# Residue replacements in a minibinder against eukaryotic translation initiation factor 1

The target was eukaryotic translation initiation factor 1 from Dictyostelia.

Target sequence: MSSIQNLNSADPFAEDSNLGGDSGISYVHIRIFQRSGRKAVTTVEGLPPKIDLKKILKHLKKSLNCNGNIVEEENLGMIIKLQGDKRKEIALFLIEEKISQKPSIKIHGF

Starting binder: DYLAEYLVYKILDEYKDLIEEYGDKSTENRLVNIARKALNADSEDIVYDYADEFASVFDELDDDINIDFIKVYDLMLEAWKLYKANQ

Predicted complex (target, then binder):
């Protein structure tokens, strides 16, 4: 029964219908969208489902002094949206709080 | 200006339940004033600055309000474009 804890609950990225599949690494994706002129929006997807996203959002809005909200997407689950380009700040926060690891975070866009 | 006031209150109507539940008349007056300023903005960037201010009022009311700031941006920009096209 070695490592069954790690296979089952160390990172509960159990996907839809993924029962014991090859989910060795699940990625957190941090993306940016340019809205208009200098206005951008950063999104975070793929956070673990047992993580309290409302607490994370509340903390990020205050620490980064920006607006934000949570949206549920059909195939992507819960997504955090933050005003501005906050990609690096969010990645550092996730690592510092041990919510995700550096190799599991993908930062997109420029 | 009937069009401006119509557009301001159309924006406010989207958030009337939140204003009633968490705010008061002072909150409503702040939001109306922000929307009025947005309609008179000289650029889209200024409209988005007022949309940020509008959304931030709800953060002051309650930490649990999950306001969609992208929707605020889009509503204000649409109203602004319509208003400017009719000037």
């Amino acid at each position: 029964m070695s490592s069954i804890q790690n296979l089952n609950s160390a990172d509960p990225f159990a996907e839809d219908s993924n029962l014991g599949g090859d989910s060795g690494i699940s990625y957190v994706h941090i993306r940016i969208f340019q809205r208009s002129g200098r206005k951008a929006v950063t999104t975070v997807e793929g956070l673990p489902p047992k993580i309290d996203l409302k607490k994370i959002l509340k903390h990020l809005k205050k620490s980064l002094n920006c607006n934000g909200n949570i949206v549920e997407e059909e195939n992507l689950g819960m997504i955090i949206k933050l005003q501005g380009d906050k990609r690096k700040e969010i990645a550092l926060f996730l690592i510092e709080e041990k919510i995700s690891q550096k190799p599991s975070i993908k930062i997109h866009g420029f | 200006d009937y069009l401006a006031e119509y557009l301001v209150y159309k924006i406010l109507d989207e958030y009337k339940d939140l204003i009633e539940e968490y705010g008061d008349k002072s909150t409503e007056n702040r939001l109306v004033n922000i929307a009025r300023k947005a309609l008179n903005a000289d650029s889209e960037d200024i409209v988005y600055d007022y949309a940020d201010e509008f959304a931030s009022v709800f953060d002051e009311l309650d930490d649990d309000i999950n306001i969609d700031f992208i929707k605020v941006y889009d509503l204000m920009l649409e109203a602004w474009k319509l208003y400017k096209a009719n000037q």

Every structure and effect described here was computed by a predictive model, not measured.

## Round 1: D to A at position 49

The A49 variant's predicted binding paralleled that of the starting design, which remained the reference. In binder helix 3, D49 had formed a salt bridge with target K39, while alanine made no lasting contact. Either that bridge mattered little, or a new one between binder D64 and target K54 compensated.

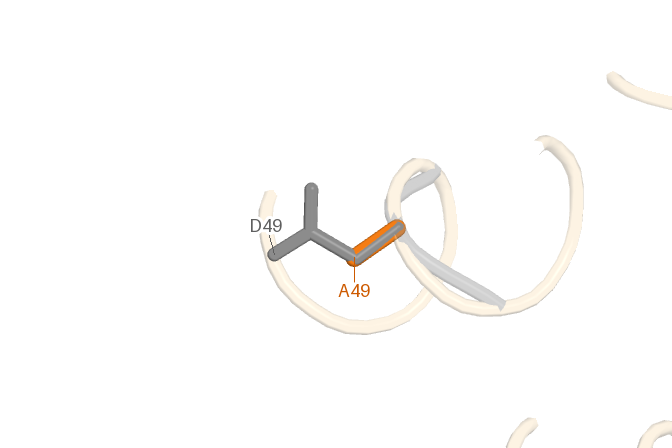
D to A at position 49, with the old binder overlaid on the new pose, the old side chain gray, the new one orange and no target residue (otherwise blue) near enough to draw. In every panel, a dashed line is a polar contact in that particular model; a bond that most other predictions lack is treated as absent in the text.

## Round 2: Y to F at position 48 and S to T at position 56

Introduced together, these replacements were a predicted improvement for binding, and the variant became the reference. Y48 had rested against target S36 and K39; without the hydroxyl, F48 lay against R35, K39 and Q83. T56 kept serine's hydrogen bond to target N67, and binder D45 gained hydrogen bonds to the target backbone at G37 and R38. This round alone could not apportion the credit.

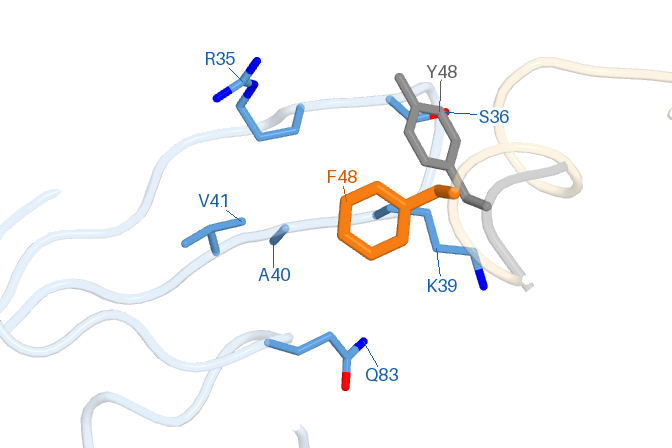
Y to F at position 48, with target R35, S36, K39 and Q83.

## Round 3: D to N at position 59

Placed in the reference, N59 left modelled binding about where it was and was not kept. The salt bridge to target K61 gave way to hydrogen bonds with K61 and N67, suggesting that a neutral amide could stand in for the charge.

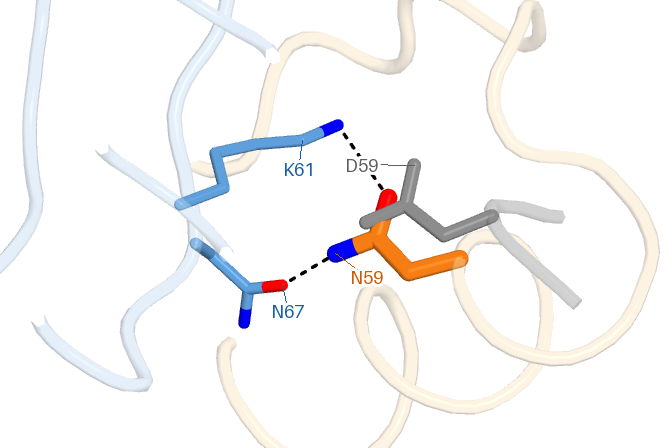
D to N at position 59, with target K61 and N67.

## Round 4: D to G at position 52 and D to E at position 68

Against the reference, this variant lost heavily on predicted affinity. D52 had hydrogen-bonded to target N67, and loop residue D68 had leaned on target N69. The variant could not be placed reliably, so its contacts were unknown. Glycine can loosen a helix and glutamate reaches farther than aspartate, but neither replacement could be singled out.

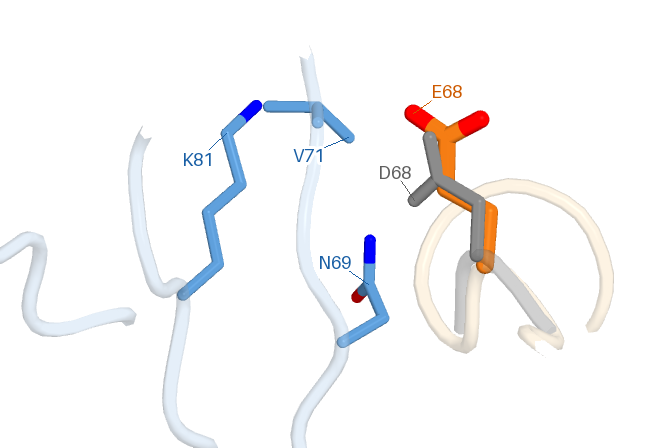
D to E at position 68, with target N69, V71 and K81.

## Round 5: F to Y at position 69

The Y69 variant underperformed the reference in computed binding. In helix 4, F69 had nestled among target V41, N67, G68, K81, L82 and Q83. Tyrosine hydrogen-bonded to the backbone of L82 and Q83 but left V41, while binder D45 lost its bonds to the target backbone. Accommodating the hydroxyl may have disturbed the fit elsewhere.

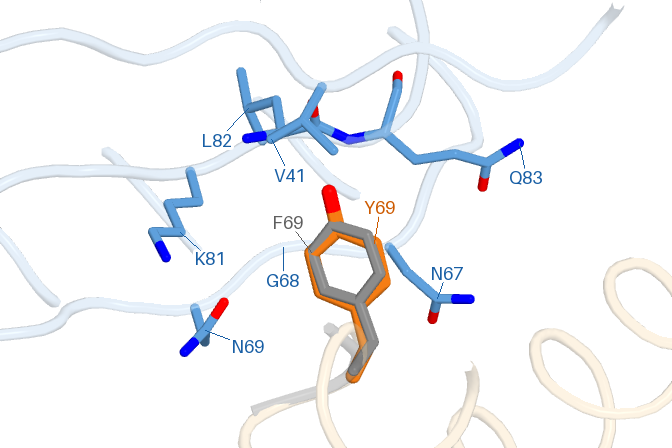
F to Y at position 69, with target V41, N67, L82 and Q83.

## Round 6: N to T at position 66

Introduced into the binder's loop, T66 was a predicted setback for binding. Asparagine had hydrogen-bonded to the backbone of target I70, whereas threonine only rested against target N69. The shorter, branched side chain probably could not reach that strand's backbone.

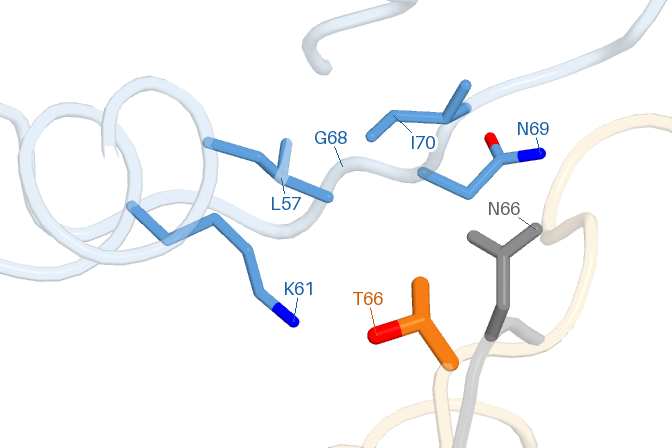
N to T at position 66, with target L57, K61, N69 and I70.

## Round 7: D to R at position 68

Placed in the reference, R68 shifted modelled binding sharply for the worse. D68 had touched target N69, but the arginine variant gave no trustworthy arrangement to inspect. A long, positive side chain may have been a poor match for a site rich in lysine and arginine, or the loop may have depended on aspartate for its shape.

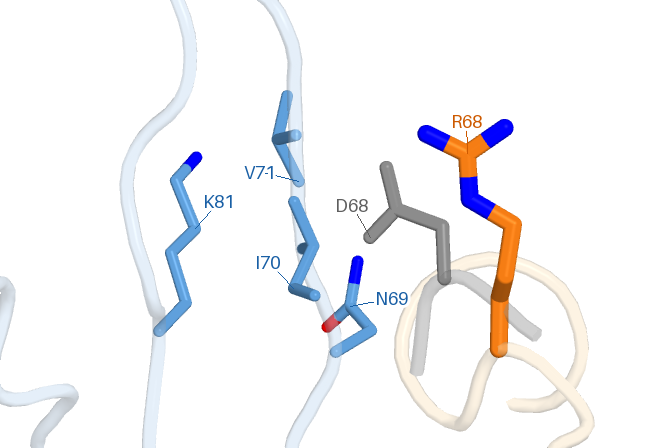
D to R at position 68, with target N69, I70, V71 and K81.

## Round 8: F to I at position 69

Against the reference, the I69 variant lost on expected affinity. The ring's broad contact with the target around V41 and Q83 disappeared, leaving only a backbone hydrogen bond to target N69. Being hydrophobic was apparently not enough to suit this spot.

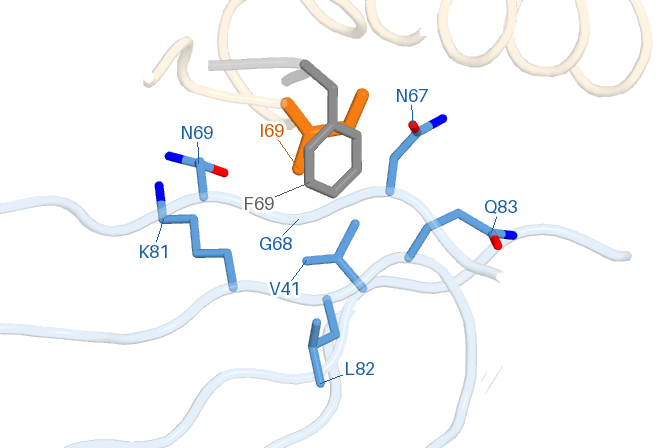
F to I at position 69, with target V41, N69, K81 and Q83.

## Round 9: F to Q at position 48

The Q48 variant's predicted binding paralleled the reference's, so F48 stayed. Glutamine gave up packing against target R35 and Q83, held on to K39 and hydrogen-bonded to the backbone of S36. That polar contact may have offset the loss of the ring and of some contacts made by binder D45.

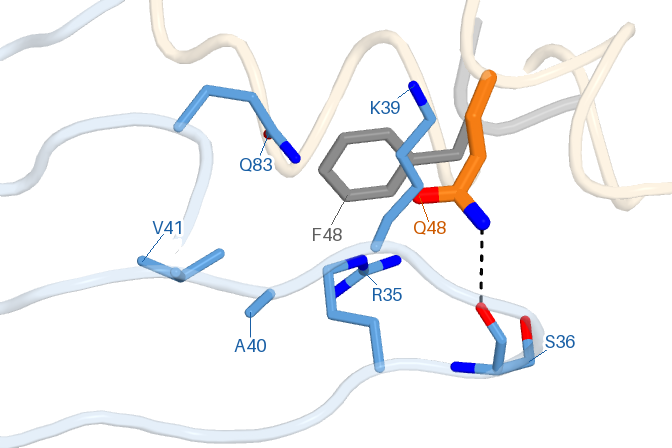
F to Q at position 48, with target R35, S36, K39 and Q83.

## Round 10: I to Q at position 67

In this binder, Q67 was a neutral change for computed binding and was not adopted. Both side chains merely grazed target G68 and N69, which probably explained why polarity made so little difference at this loop position.

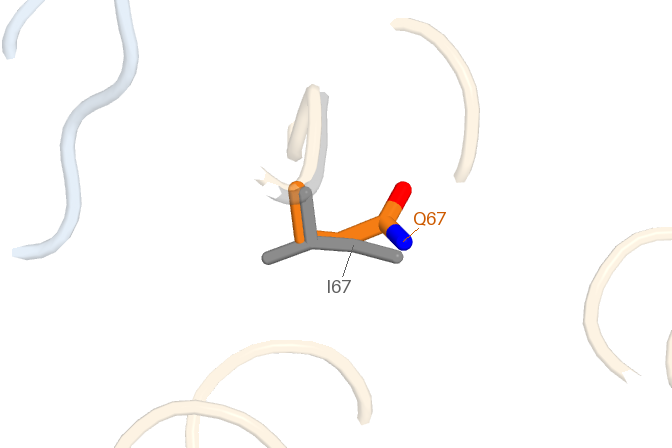
I to Q at position 67, with no target residue near enough to draw.

## Round 11: F to Y at position 48

Restoring tyrosine in the reference shifted predicted binding unfavorably. The ring stayed against target K39 and Q83 but left R35, and binder D45 lost its hydrogen bonds to the backbone of target G37 and R38. Because T56 was retained, this isolated a preference for phenylalanine over tyrosine, perhaps because the hydroxyl altered how helix 3 sat.

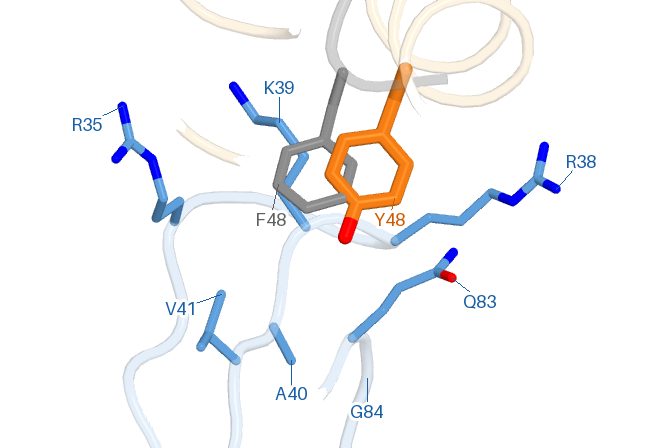
F to Y at position 48, with target R35, R38, K39 and Q83.

## Round 12: I to V at position 70

Against the reference, the V70 variant won on predicted affinity and took its place. Binder I70 had touched target R35 and V41; valine touched only V41, and binder Y73 settled against R35. The smaller side chain may have eased helix 4's fit. The Y73 contact alone could not explain the gain, having also appeared in neutral and poorer variants.

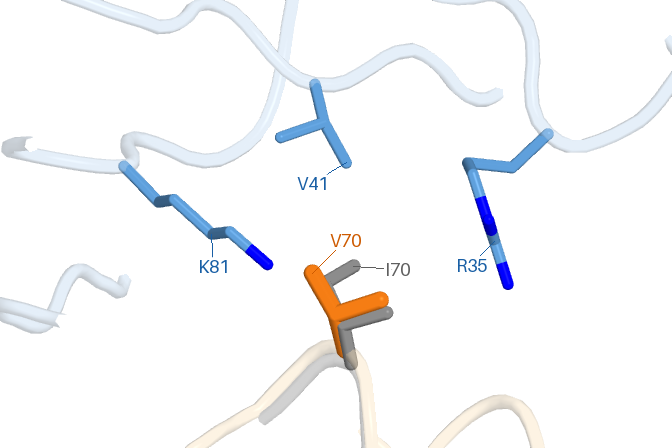
I to V at position 70, with target R35, V41 and K81.

## Round 13: D to N at position 59

With V70 now present, the N59 variant again matched the reference in modelled binding, and D59 stayed. Hydrogen bonds to target K61 and N67 once more replaced the salt bridge, reinforcing the idea that this charge was optional.

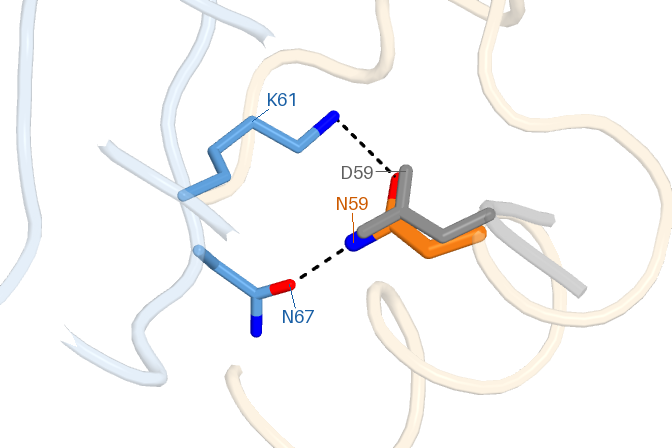
D to N at position 59, with target K61 and N67.

## Round 14: D to E at position 59

Introduced at the same position, glutamate was a setback for predicted binding. Both acids formed a salt bridge with target K61, so the contacts did not explain the drop. Since asparagine had been tolerated, side-chain length may have mattered more than charge.

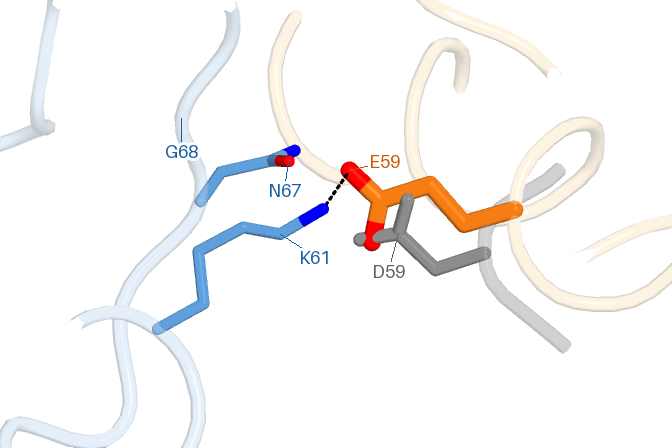
D to E at position 59, with target K61, N67 and G68.

## Round 15: Y to E at position 73

Placed in the reference, E73 shifted computed binding favorably and was carried forward. Tyrosine had simply lain against target R35, whereas glutamate formed a salt bridge with it, plausibly a better use of that positive charge. Binder D52 also traded a hydrogen bond to target N67 for one to Q83 and a salt bridge with K39.

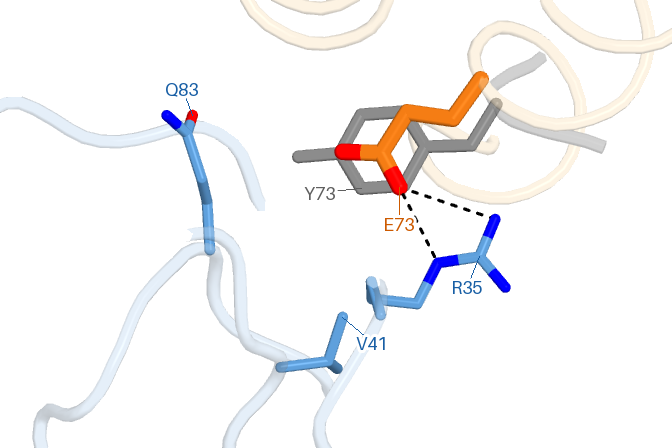
Y to E at position 73, with target R35, V41 and Q83.

## Round 16: V to W at position 70

Against the updated reference, the W70 variant lost badly on predicted affinity. Valine had only brushed target R35 and V41. Tryptophan spread over target V41, G68, K81, L82 and Q83, the patch binder F69 used in the reference. The binder shifted, and its D45 lost contact with target S36 and G37, suggesting that the bulky ring fitted only at the expense of the wider interface.

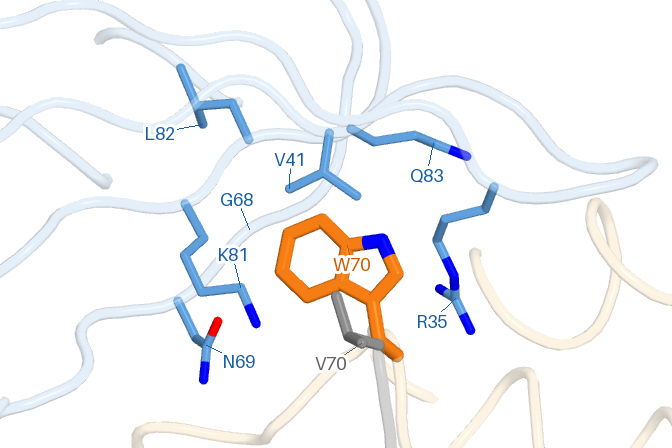
V to W at position 70, with target V41, G68, K81, L82 and Q83.

## Round 17: I to E at position 46 and F to Q at position 48

This variant greatly underperformed the reference in modelled binding. I46 had scarcely reached target R38, and E46 found no stable partner. Q48 hydrogen-bonded to target S36 and kept K39 but left R35, while binder D45 lost its hold on target S36 and G37. Q48's earlier neutrality cast suspicion on E46, but the reference had since changed, so the cause remained unresolved.

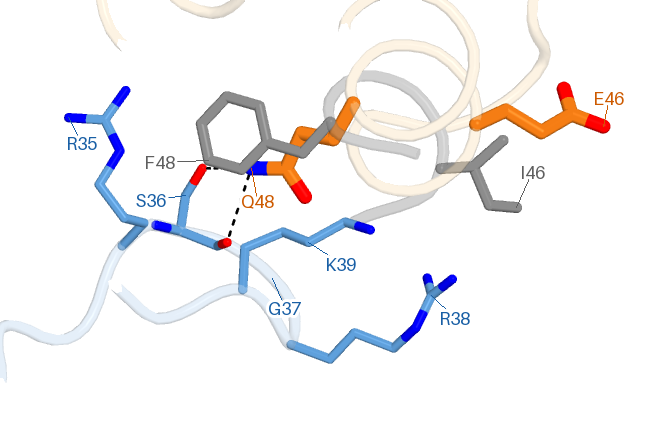
I to E at position 46 and F to Q at position 48, with target R35 through K39.

## Round 18: F to T at position 69

Introduced into this binder, T69 was a neutral change for predicted binding, and F69 stayed. Of the ring's target partners, threonine kept only Q83, while binder N66 gained packing against target L57 and a hydrogen bond to K61. Those contacts may have compensated; either way, the ring appeared dispensable in this background.

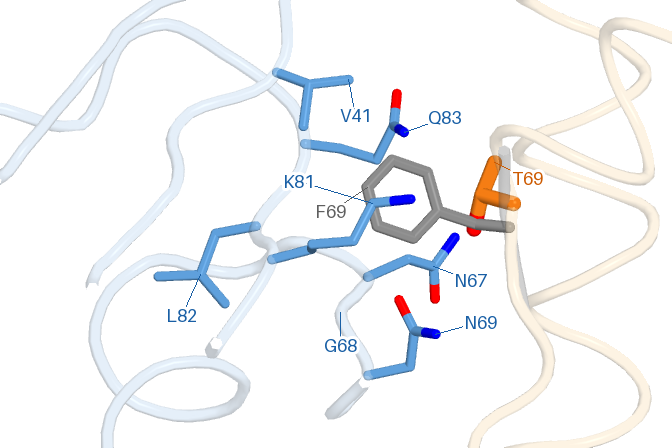
F to T at position 69, with target V41, N67, K81 and Q83.

## The final design and what this target wants

The best design came from round 15 and carried Y to F at position 48, S to T at position 56, I to V at position 70 and Y to E at position 73. Its predicted binding was far better than the starting design's, and its interface was modelled with confidence.

Final binder: DYLAEYLVYKILDEYKDLIEEYGDKSTENRLVNIARKALNADSEDIVFDYADEFATVFDELDDDINIDFVKVEDLMLEAWKLYKANQ

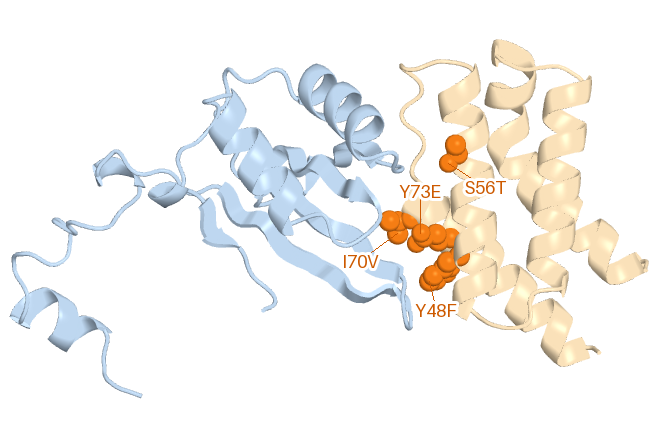
The final complex, with the target pale blue, the binder pale orange and the side chains that differ from the start as orange spheres.

The predictions favored acidic side chains facing the target's basic ones: binder D45, D49 and D52 at target R38 and K39, binder D59 at K61, binder D63 at K58, and binder E73 and D74 at R35. The charges at positions 49 and 59 were individually dispensable. Binder D45 and N66 added hydrogen bonds to the target backbone, and T56 bonded to target N67.

For packing, the predictions favored phenylalanine at binder positions 48 and 69 and a small valine at 70, although glutamine at 48 and threonine at 69 each tied in one background. They argued against tyrosine at 48 or 69, isoleucine at 69, glutamate at 59 and threonine at 66. They most strongly disfavored arginine at 68, tryptophan at 70, and the pairs G52 with E68 and E46 with Q48.